The starting design is a nanobody (VHH) modelled against YDL144C, an uncharacterized protein from Saccharomyces cerevisiae. It sits on a patch of helices and loops, making contact through its framework, CDR2 and CDR3.

Target sequence: MSRILVIGAGGVGVITALSLWLKKESDVSLVVRSDYDRVLKHGYTIESCDYGRLEGWRPHHIYSSVEDAASAADNQGYNYIVVTTKNIIDGPVNSRVSNIIRPVLEKNKELHGPQLTTHILLVQNGIDIEKEIWAEFPREQYRYTVLSGIQLIGSTKIGSGHISQVGQDHLSCGAFDPQDAAAIQAANDFVRMYSNEGQNFVEFDPRVRYSRWKKLLYNAAINTSTALVGLDVPRCLEFGVNKKSTEIEVFHPAMREIIAIAASEGIIIEEEFITMFTEITRKKVFKPSMCVDCEKGQLMELEVILGNPIRIAKRNGVATPTLSILYNLLVLVQAKLKERKGLLKFDEKTATLVDE

Starting nanobody: EVQLVESGGGLVKPGGSLRLSCAASGRPFSSYAAAWFRQAPGKEREFVSAISSGGRTVYADSVKGRFTISRDNAKNSLYLQMNSLRAEDTAVYYCAAKYSLTYHWGQYDYWGQGTLVTVSS

Co-folded model of the target and the binder:
Amino acid sequence: MSRILVIGAGGVGVITALSLWLKKESDVSLVVRSDYDRVLKHGYTIESCDYGRLEGWRPHHIYSSVEDAASAADNQGYNYIVVTTKNIIDGPVNSRVSNIIRPVLEKNKELHGPQLTTHILLVQNGIDIEKEIWAEFPREQYRYTVLSGIQLIGSTKIGSGHISQVGQDHLSCGAFDPQDAAAIQAANDFVRMYSNEGQNFVEFDPRVRYSRWKKLLYNAAINTSTALVGLDVPRCLEFGVNKKSTEIEVFHPAMREIIAIAASEGIIIEEEFITMFTEITRKKVFKPSMCVDCEKGQLMELEVILGNPIRIAKRNGVATPTLSILYNLLVLVQAKLKERKGLLKFDEKTATLVDE
Amino acid sequence: EVQLVESGGGLVKPGGSLRLSCAASGRPFSSYAAAWFRQAPGKEREFVSAISSGGRTVYADSVKGRFTISRDNAKNSLYLQMNSLRAEDTAVYYCAAKYSLTYHWGQYDYWGQGTLVTVSS
Repeated sequence: MSRILVIGAGGVGVITALSLWLKKESDVSLVVRSDYDRVLKHGYTIESCDYGRLEGWRPHHIYSSVEDAASAADNQGYNYIVVTTKNIIDGPVNSRVSNIIRPVLEKNKELHGPQLTTHILLVQNGIDIEKEIWAEFPREQYRYTVLSGIQLIGSTKIGSGHISQVGQDHLSCGAFDPQDAAAIQAANDFVRMYSNEGQNFVEFDPRVRYSRWKKLLYNAAINTSTALVGLDVPRCLEFGVNKKSTEIEVFHPAMREIIAIAASEGIIIEEEFITMFTEITRKKVFKPSMCVDCEKGQLMELEVILGNPIRIAKRNGVATPTLSILYNLLVLVQAKLKERKGLLKFDEKTATLVDE
Repeated sequence: EVQLVESGGGLVKPGGSLRLSCAASGRPFSSYAAAWFRQAPGKEREFVSAISSGGRTVYADSVKGRFTISRDNAKNSLYLQMNSLRAEDTAVYYCAAKYSLTYHWGQYDYWGQGTLVTVSS
């Protein structure tokens, strides 16, 4: 029976834990930060279009921190670490994925040495998100694989211990390194453990880099634009000059730039996806996740969605006039959010940023 | 396992045309995505064009409409037809290839040594 630690107890993380728990093939642990006491005492209330209504639900184990999960007296080591948190690489250092998972990797190594391979599943947006893991955990010292999860789900924490899922659970899971046989097997095993007999849709993804670059067409053009202006997708499209300028002058050029960047990395994305992604939410009064995060005063996944592709473009000699404007304006929005959170200080007397 | 050799570079007048070739040897070229990059003297390497194993093409804006990438899988060859050449197209042109299903170190796994194109009066 696989031991699974789910990190992040937002709408995605709780439903991930629930789906694994319902399958009855896994020992499921969840890290529940601010809601820990509430969930310990009363469990979750879950209203799910896929899984029904649950009251007082808990996975097999809950912890208030990753450190507590790693140091638990009955911890026998985790086979899987499932990371569902936002990846804010320009945020606080202790929020870096490598720092979040380190206590578990160290404890697994202490308990089992090379006998346990840890499967790290990143259910996060963006590209190049796996590179931090490779850089921080040398393979001669740690036994692990890195897996990609692309999850399309309409699941939200609507109150302490209360989850509402109105969008069907759809997960694509694959290996970042498609030549790593252990990673491929682990991804297929996770697909099996997550599948709930037609209640959800889950599949193995043989082309993780292609899938992430393809999704980036939507994220880099539409998530970013909506976050910048605070509008849902239909309003962005209808408010454009002649009801056309947003898609013709912003969305499509941004998507073409992503296609060129991906091609400079050897990943060829079909231009037909520009039209497909422009249309899938045209008639849905829907704010993409980056827009929602910004409106909640939370930091955006700006670097993994825009910063990383722009850096690749500079390295490969690809012009990005549209993406660069979006990025530089959103850097200012991110700075405003950081200032509000006390992560950045501006001295108004000198009109300068305060050095720490 | 794949070796790439470019040819067809040379001196050409502005407005002229030139066709570059890249011969691949080793494994069947049909399983690879392929690309052209270029590097002008004193400048960083820049992306020119790519073609998928299935024949889909992508071009940098600076060459779109003037350059055409193509492949001949039976001959294990990649081509770049360059029309309406300009002085700023002067560069060493590199052929690159990537097995279409792999995640490897870097963007493209295999590179040629390059062929020089000079556009000058």

No experiment stands behind the structures or binding outcomes described here; all are predictions. Residues are numbered sequentially along each chain, not by an antibody scheme.

The nanobody's framework residue F47 rests against target A263, S264 and V318, while S52 and V58 in CDR2 meet target I268. In CDR3, Y103 hydrogen-bonds to target E130, and Y108 lies along target S264 to G266. Each variant is built from and compared with the incumbent, the best design so far. Mutations always refer to the nanobody.

## Variant 1

The CDR2 mutations A50T, R56S and V58I are predicted to impair binding. In the incumbent, R56 forms a salt bridge with target E272, while A50 and V58 lie by target A263 and I268. Serine removes the charge, and the other two mutations add bulk. Either could matter, but the variant cannot be placed reliably, so its new contacts are unknown. The starting design stays.

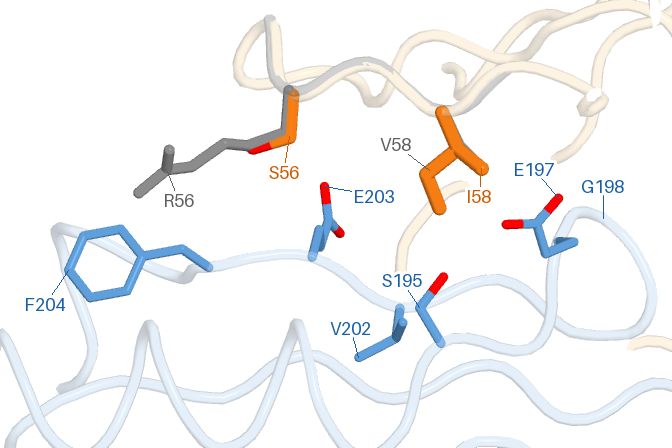
V58I and R56S, with the old binder laid onto the new pose, showing old side chains in gray, new ones in orange and target S195, E197, G198 and V202 to F204 in blue. In every panel, a dashed line is a polar contact in that particular model; the text follows the consensus of the predictions, so the two can differ.

## Variant 2

Combining R56S, V58T and W105Y is predicted to be deleterious, and the incumbent stands. W105 has no stable target contact at this stage, and the variant's pose is uncertain. Loss of the R56 salt bridge is a suspect shared with variant 1, though neither isolates it.

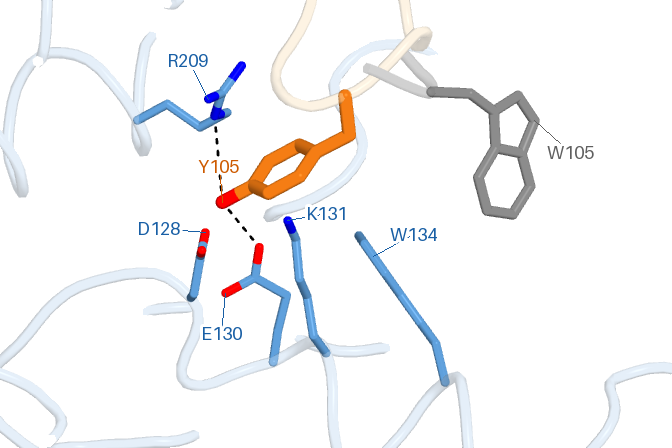
W105Y, shown with target D128, E130, K131, W134 and R209.

## Variant 3

R27F, P28T, S100P, L101R and H104N together are predicted to improve binding, and all are carried forward. Only position 101 reaches the target, grazing P178 as leucine and both P178 and Q179 as arginine. These contacts do not explain the gain, although proline might help by stiffening CDR3.

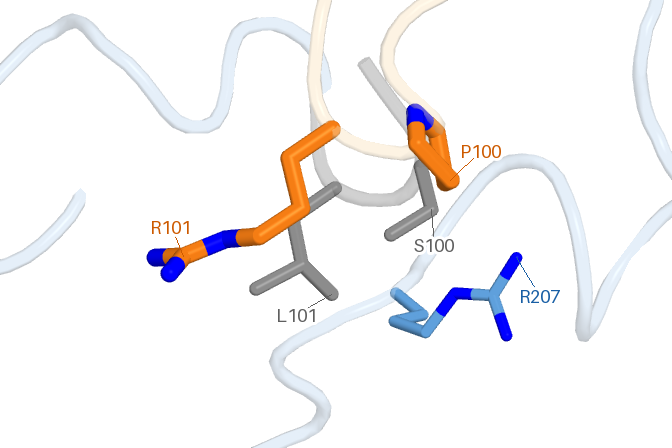
L101R and S100P, shown with target R207.

## Variant 4

With S31D, Y99T, R101K, N104L and Y108W, binding is predicted to improve slightly, giving a new incumbent. Y108 hydrogen-bonds to the backbone of target A263 and touches G266; W108 bonds to the backbone of target S264 and covers S264 to G266. The broader ring plausibly suits this stretch, where glycine leaves the backbone accessible. It cannot take sole credit, however: L104 also brushes target R209, and W105 loses contact with target E130.

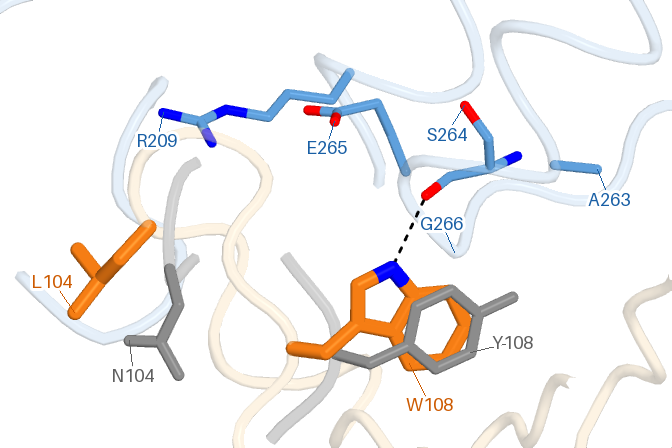
Y108W and N104L, shown with target R209 and A263 to G266.

## Variant 5

S52Y, Y103D and W105Y are predicted to be strongly deleterious and are discarded. In the incumbent, S52 meets target I268, Y103 lies against target P178 and R209, and W105 against target K131. No dependable pose emerges for the variant. Tyrosine may crowd position 52, while aspartate at 103 trades a broad packing surface for a short, charged side chain.

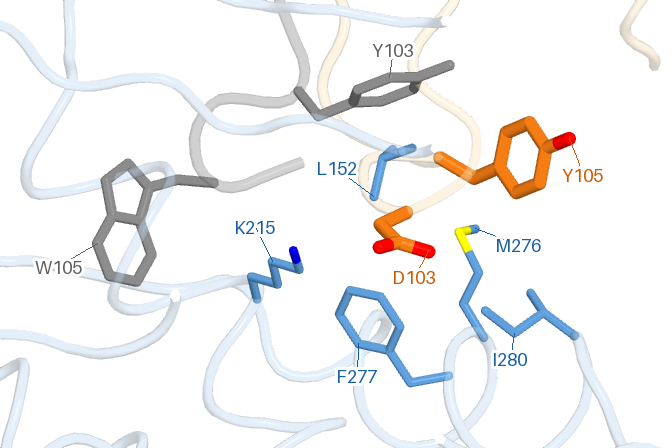
Y103D and W105Y, with the old binder laid onto the new pose, alongside target L152, K215, M276, F277 and I280.

## Variant 6

The set D61E, T99N and L104P is predicted to be beneficial and joins the incumbent. None of the new residues holds a stable target contact, and position 104 gives up its light touch on target R209. An indirect effect on the shape of CDR3 is possible, but the contacts offer no explanation.

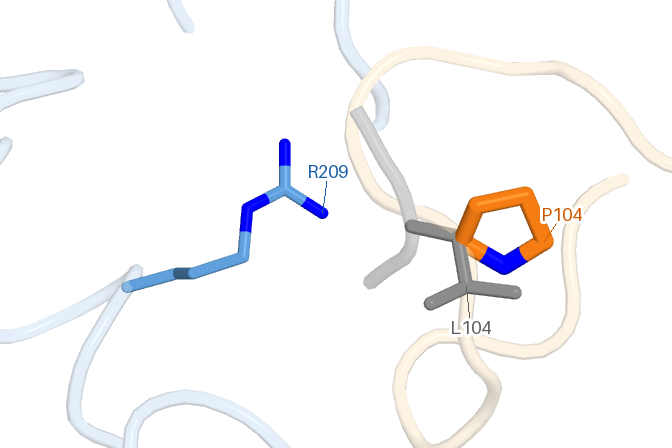
L104P, shown with target R209.

## Variant 7

On its own, the reversion E61D is predicted to be neutral, so the incumbent keeps E61. Neither acidic side chain engages the target, though some contacts shift elsewhere. This suggests that the gain in variant 6 comes from T99N, L104P or both.

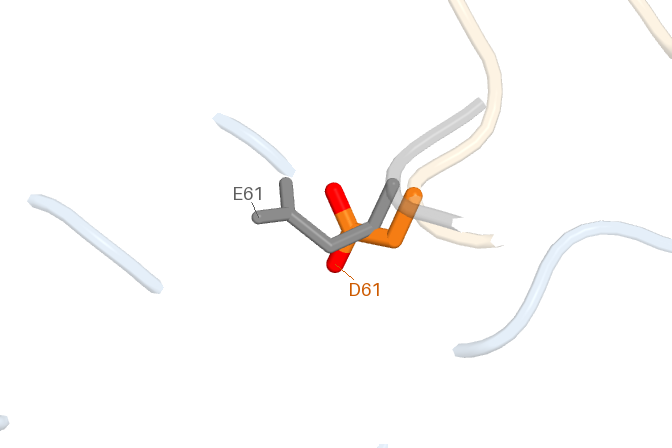
E61D, with no target residue close enough to draw.

## Variant 8

Pairing A34M with E61D is predicted to impair binding, and the pair is dropped. Since E61D alone makes little difference, A34M is the likely cause. Position 34 has no persistent target contact as either residue, yet K101 gains a backbone hydrogen bond to target Q179 and W105 meets target I267. The larger methionine may disturb the nanobody's own packing and shift CDR3.

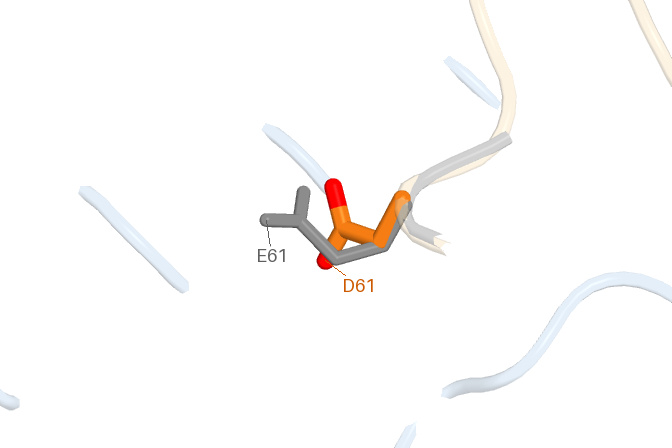
E61D in this variant, with no target residue within drawing range.

## Variant 9

Y103R and G106Y are predicted to impair binding severely, leaving the incumbent in place. Y103 lies against target W134 and D177 and makes a backbone hydrogen bond to Q179. Arginine replaces all this with a salt bridge to target D177, while Y106 settles against target K131 and W134. The charge pair may be a poor substitute for aromatic packing, or tyrosine at 106 may distort the loop.

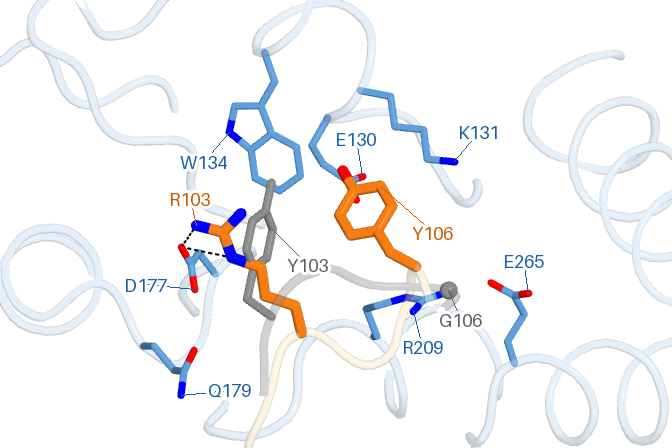
Y103R and G106Y, shown with target E130, K131, W134, D177, Q179, R209 and E265.

## Variant 10

A33V with G106H is predicted to be strongly beneficial, and both mutations are kept. Where alanine only grazes target G266, valine fits against G266 and I268, plausibly filling a small hydrophobic gap. Position 106 loses faint contacts with target R209 and E265 and shows no stable replacement here, while Y103 gains contact with target E130. Valine offers the clearer explanation, but neither mutation is tested alone.

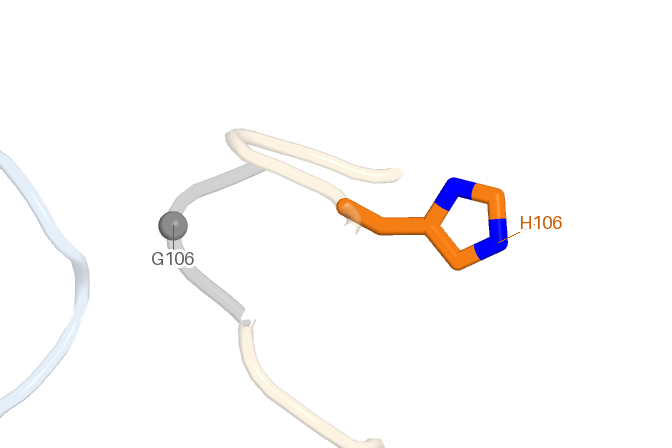
G106H, with the old binder laid onto the new pose and no target residue close enough to draw.

## Variant 11

For V33M, S52V and K101L, the prediction is a large impairment of binding, and none is retained. The incumbent's V33 and S52 both touch target I268, whereas K101 only skims target P178 and Q179. Larger side chains may overfill the space around I268, although without a trustworthy pose this remains an inference.

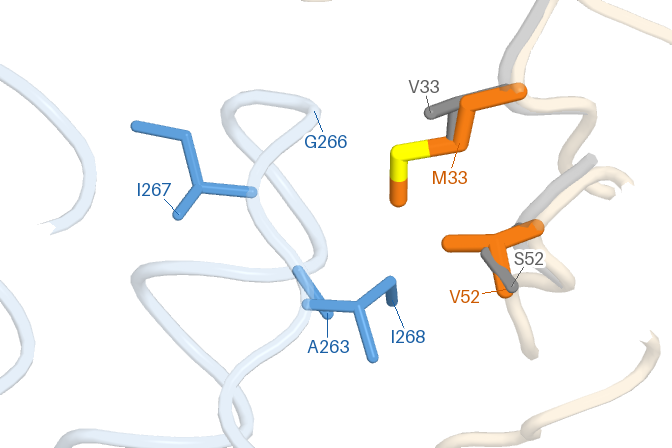
V33M and S52V, shown with target A263, G266, I267 and I268.

## Variant 12

Together, A50W, V58L, T102Q, Y103H and W108Q are predicted to be highly deleterious, so the incumbent holds. Its Y103 hydrogen-bonds to target E130 and W134, and its W108 covers target S264 to G266. The variant shrinks one ring, removes the other and puts a bulky tryptophan at position 50. Its placement is unresolved, and any of these changes could contribute.

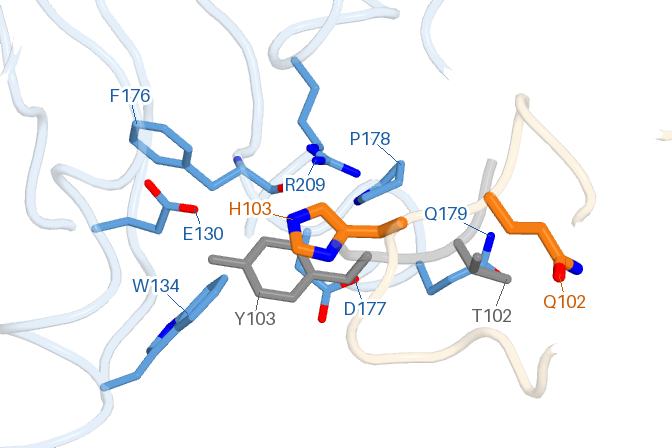
Y103H and T102Q, shown with target E130, W134, F176 to Q179 and R209.

## Variant 13

D31S, G54E, A60V, E61D and P104R are predicted to be slightly beneficial and are carried forward. None of the old residues holds a target contact, and of the new ones only R104 brushes target R209. Elsewhere, R56 gains a salt bridge with target E270, K98 bonds to the backbone of target E265 and Y103 meets target P178, while F37 leaves target S264. The small gain may reflect this resettling.

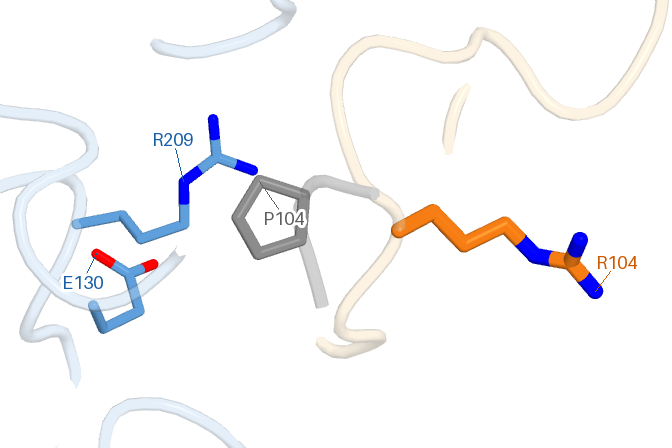
P104R, shown with target E130 and R209.

## Variant 14

The single mutation V58G is predicted to be neutral and is not adopted. Valine contacts target I259, A263 and I268, whereas glycine scarcely reaches the last two. V33 and S52 also lose target I268, but R56 picks it up and V60 meets target V318. Such compensation may be why a well-packed side chain appears dispensable.

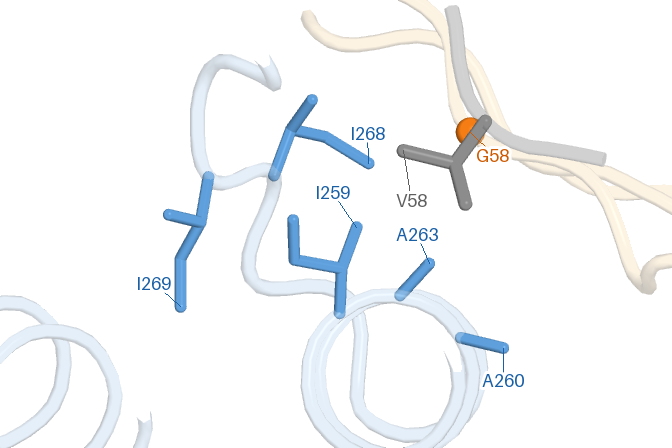
V58G, shown with target I259, A260, A263, I268 and I269.

## Variant 15

A50L alone is predicted to impair binding, so alanine stays. Alanine only skims target A263 and I268, while leucine presses against both and G266. R56 also gains target I268, but it loses packing against target E270, as does V33 against target I268 and W108 against target S264. Leucine appears to win its contacts at its neighbours' expense, consistent with the losses in variants containing A50T and A50W.

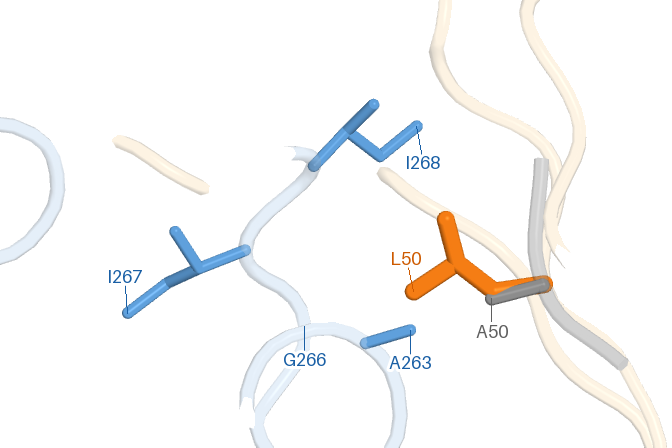
A50L, shown with target A263, G266, I267 and I268.

## What the predictions favor

The best design overall is variant 13, which accumulates the changes from variants 3, 4, 6, 10 and 13 and is predicted to bind far better than the start, with a confidently modelled interface.

Final nanobody: EVQLVESGGGLVKPGGSLRLSCAASGFTFSSYVAAWFRQAPGKEREFVSAISSEGRTVYVDSVKGRFTISRDNAKNSLYLQMNSLRAEDTAVYYCAAKNPKTYRWHQWDYWGQGTLVTVSS

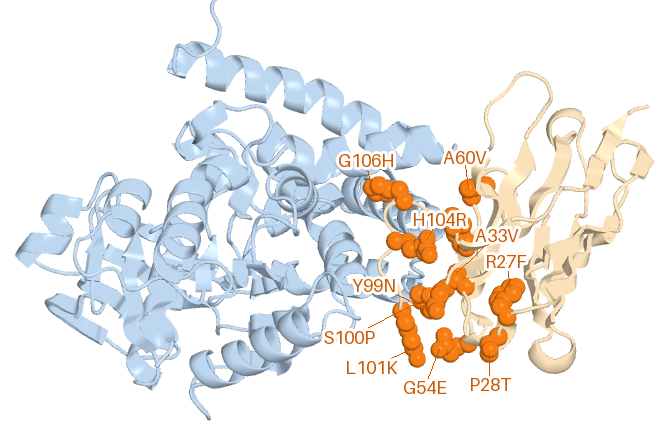
The whole final complex, with the target in pale blue, the binder in pale orange and side chains that differ from the start as orange spheres.

The predictions favor aromatic side chains in CDR3. Y103 hydrogen-bonds to target E130 and W134 and lies against F176 to P178 and R209. W105 covers target D128, E130, K131 and W134, and W108 follows target S264 to G266. In the final model, H106 also engages, hydrogen-bonding to target D128 and E265.

Around target I268, they favor compact residues: valine at 33, alanine at 50 and serine at 52, with either valine or glycine at 58. R56 supplies a positive charge for target E270. The framework contributes F47 against target A263, S264 and V318, and K64 paired with target E271, though neither is tested by mutation.

The predictions argue most directly against leucine at 50 and methionine at 34. Combined mutations also caution against enlarging V33 or S52, removing the charge of R56, or replacing Y103, W105 or W108. On this target, additional contacts alone do not ensure better predicted binding.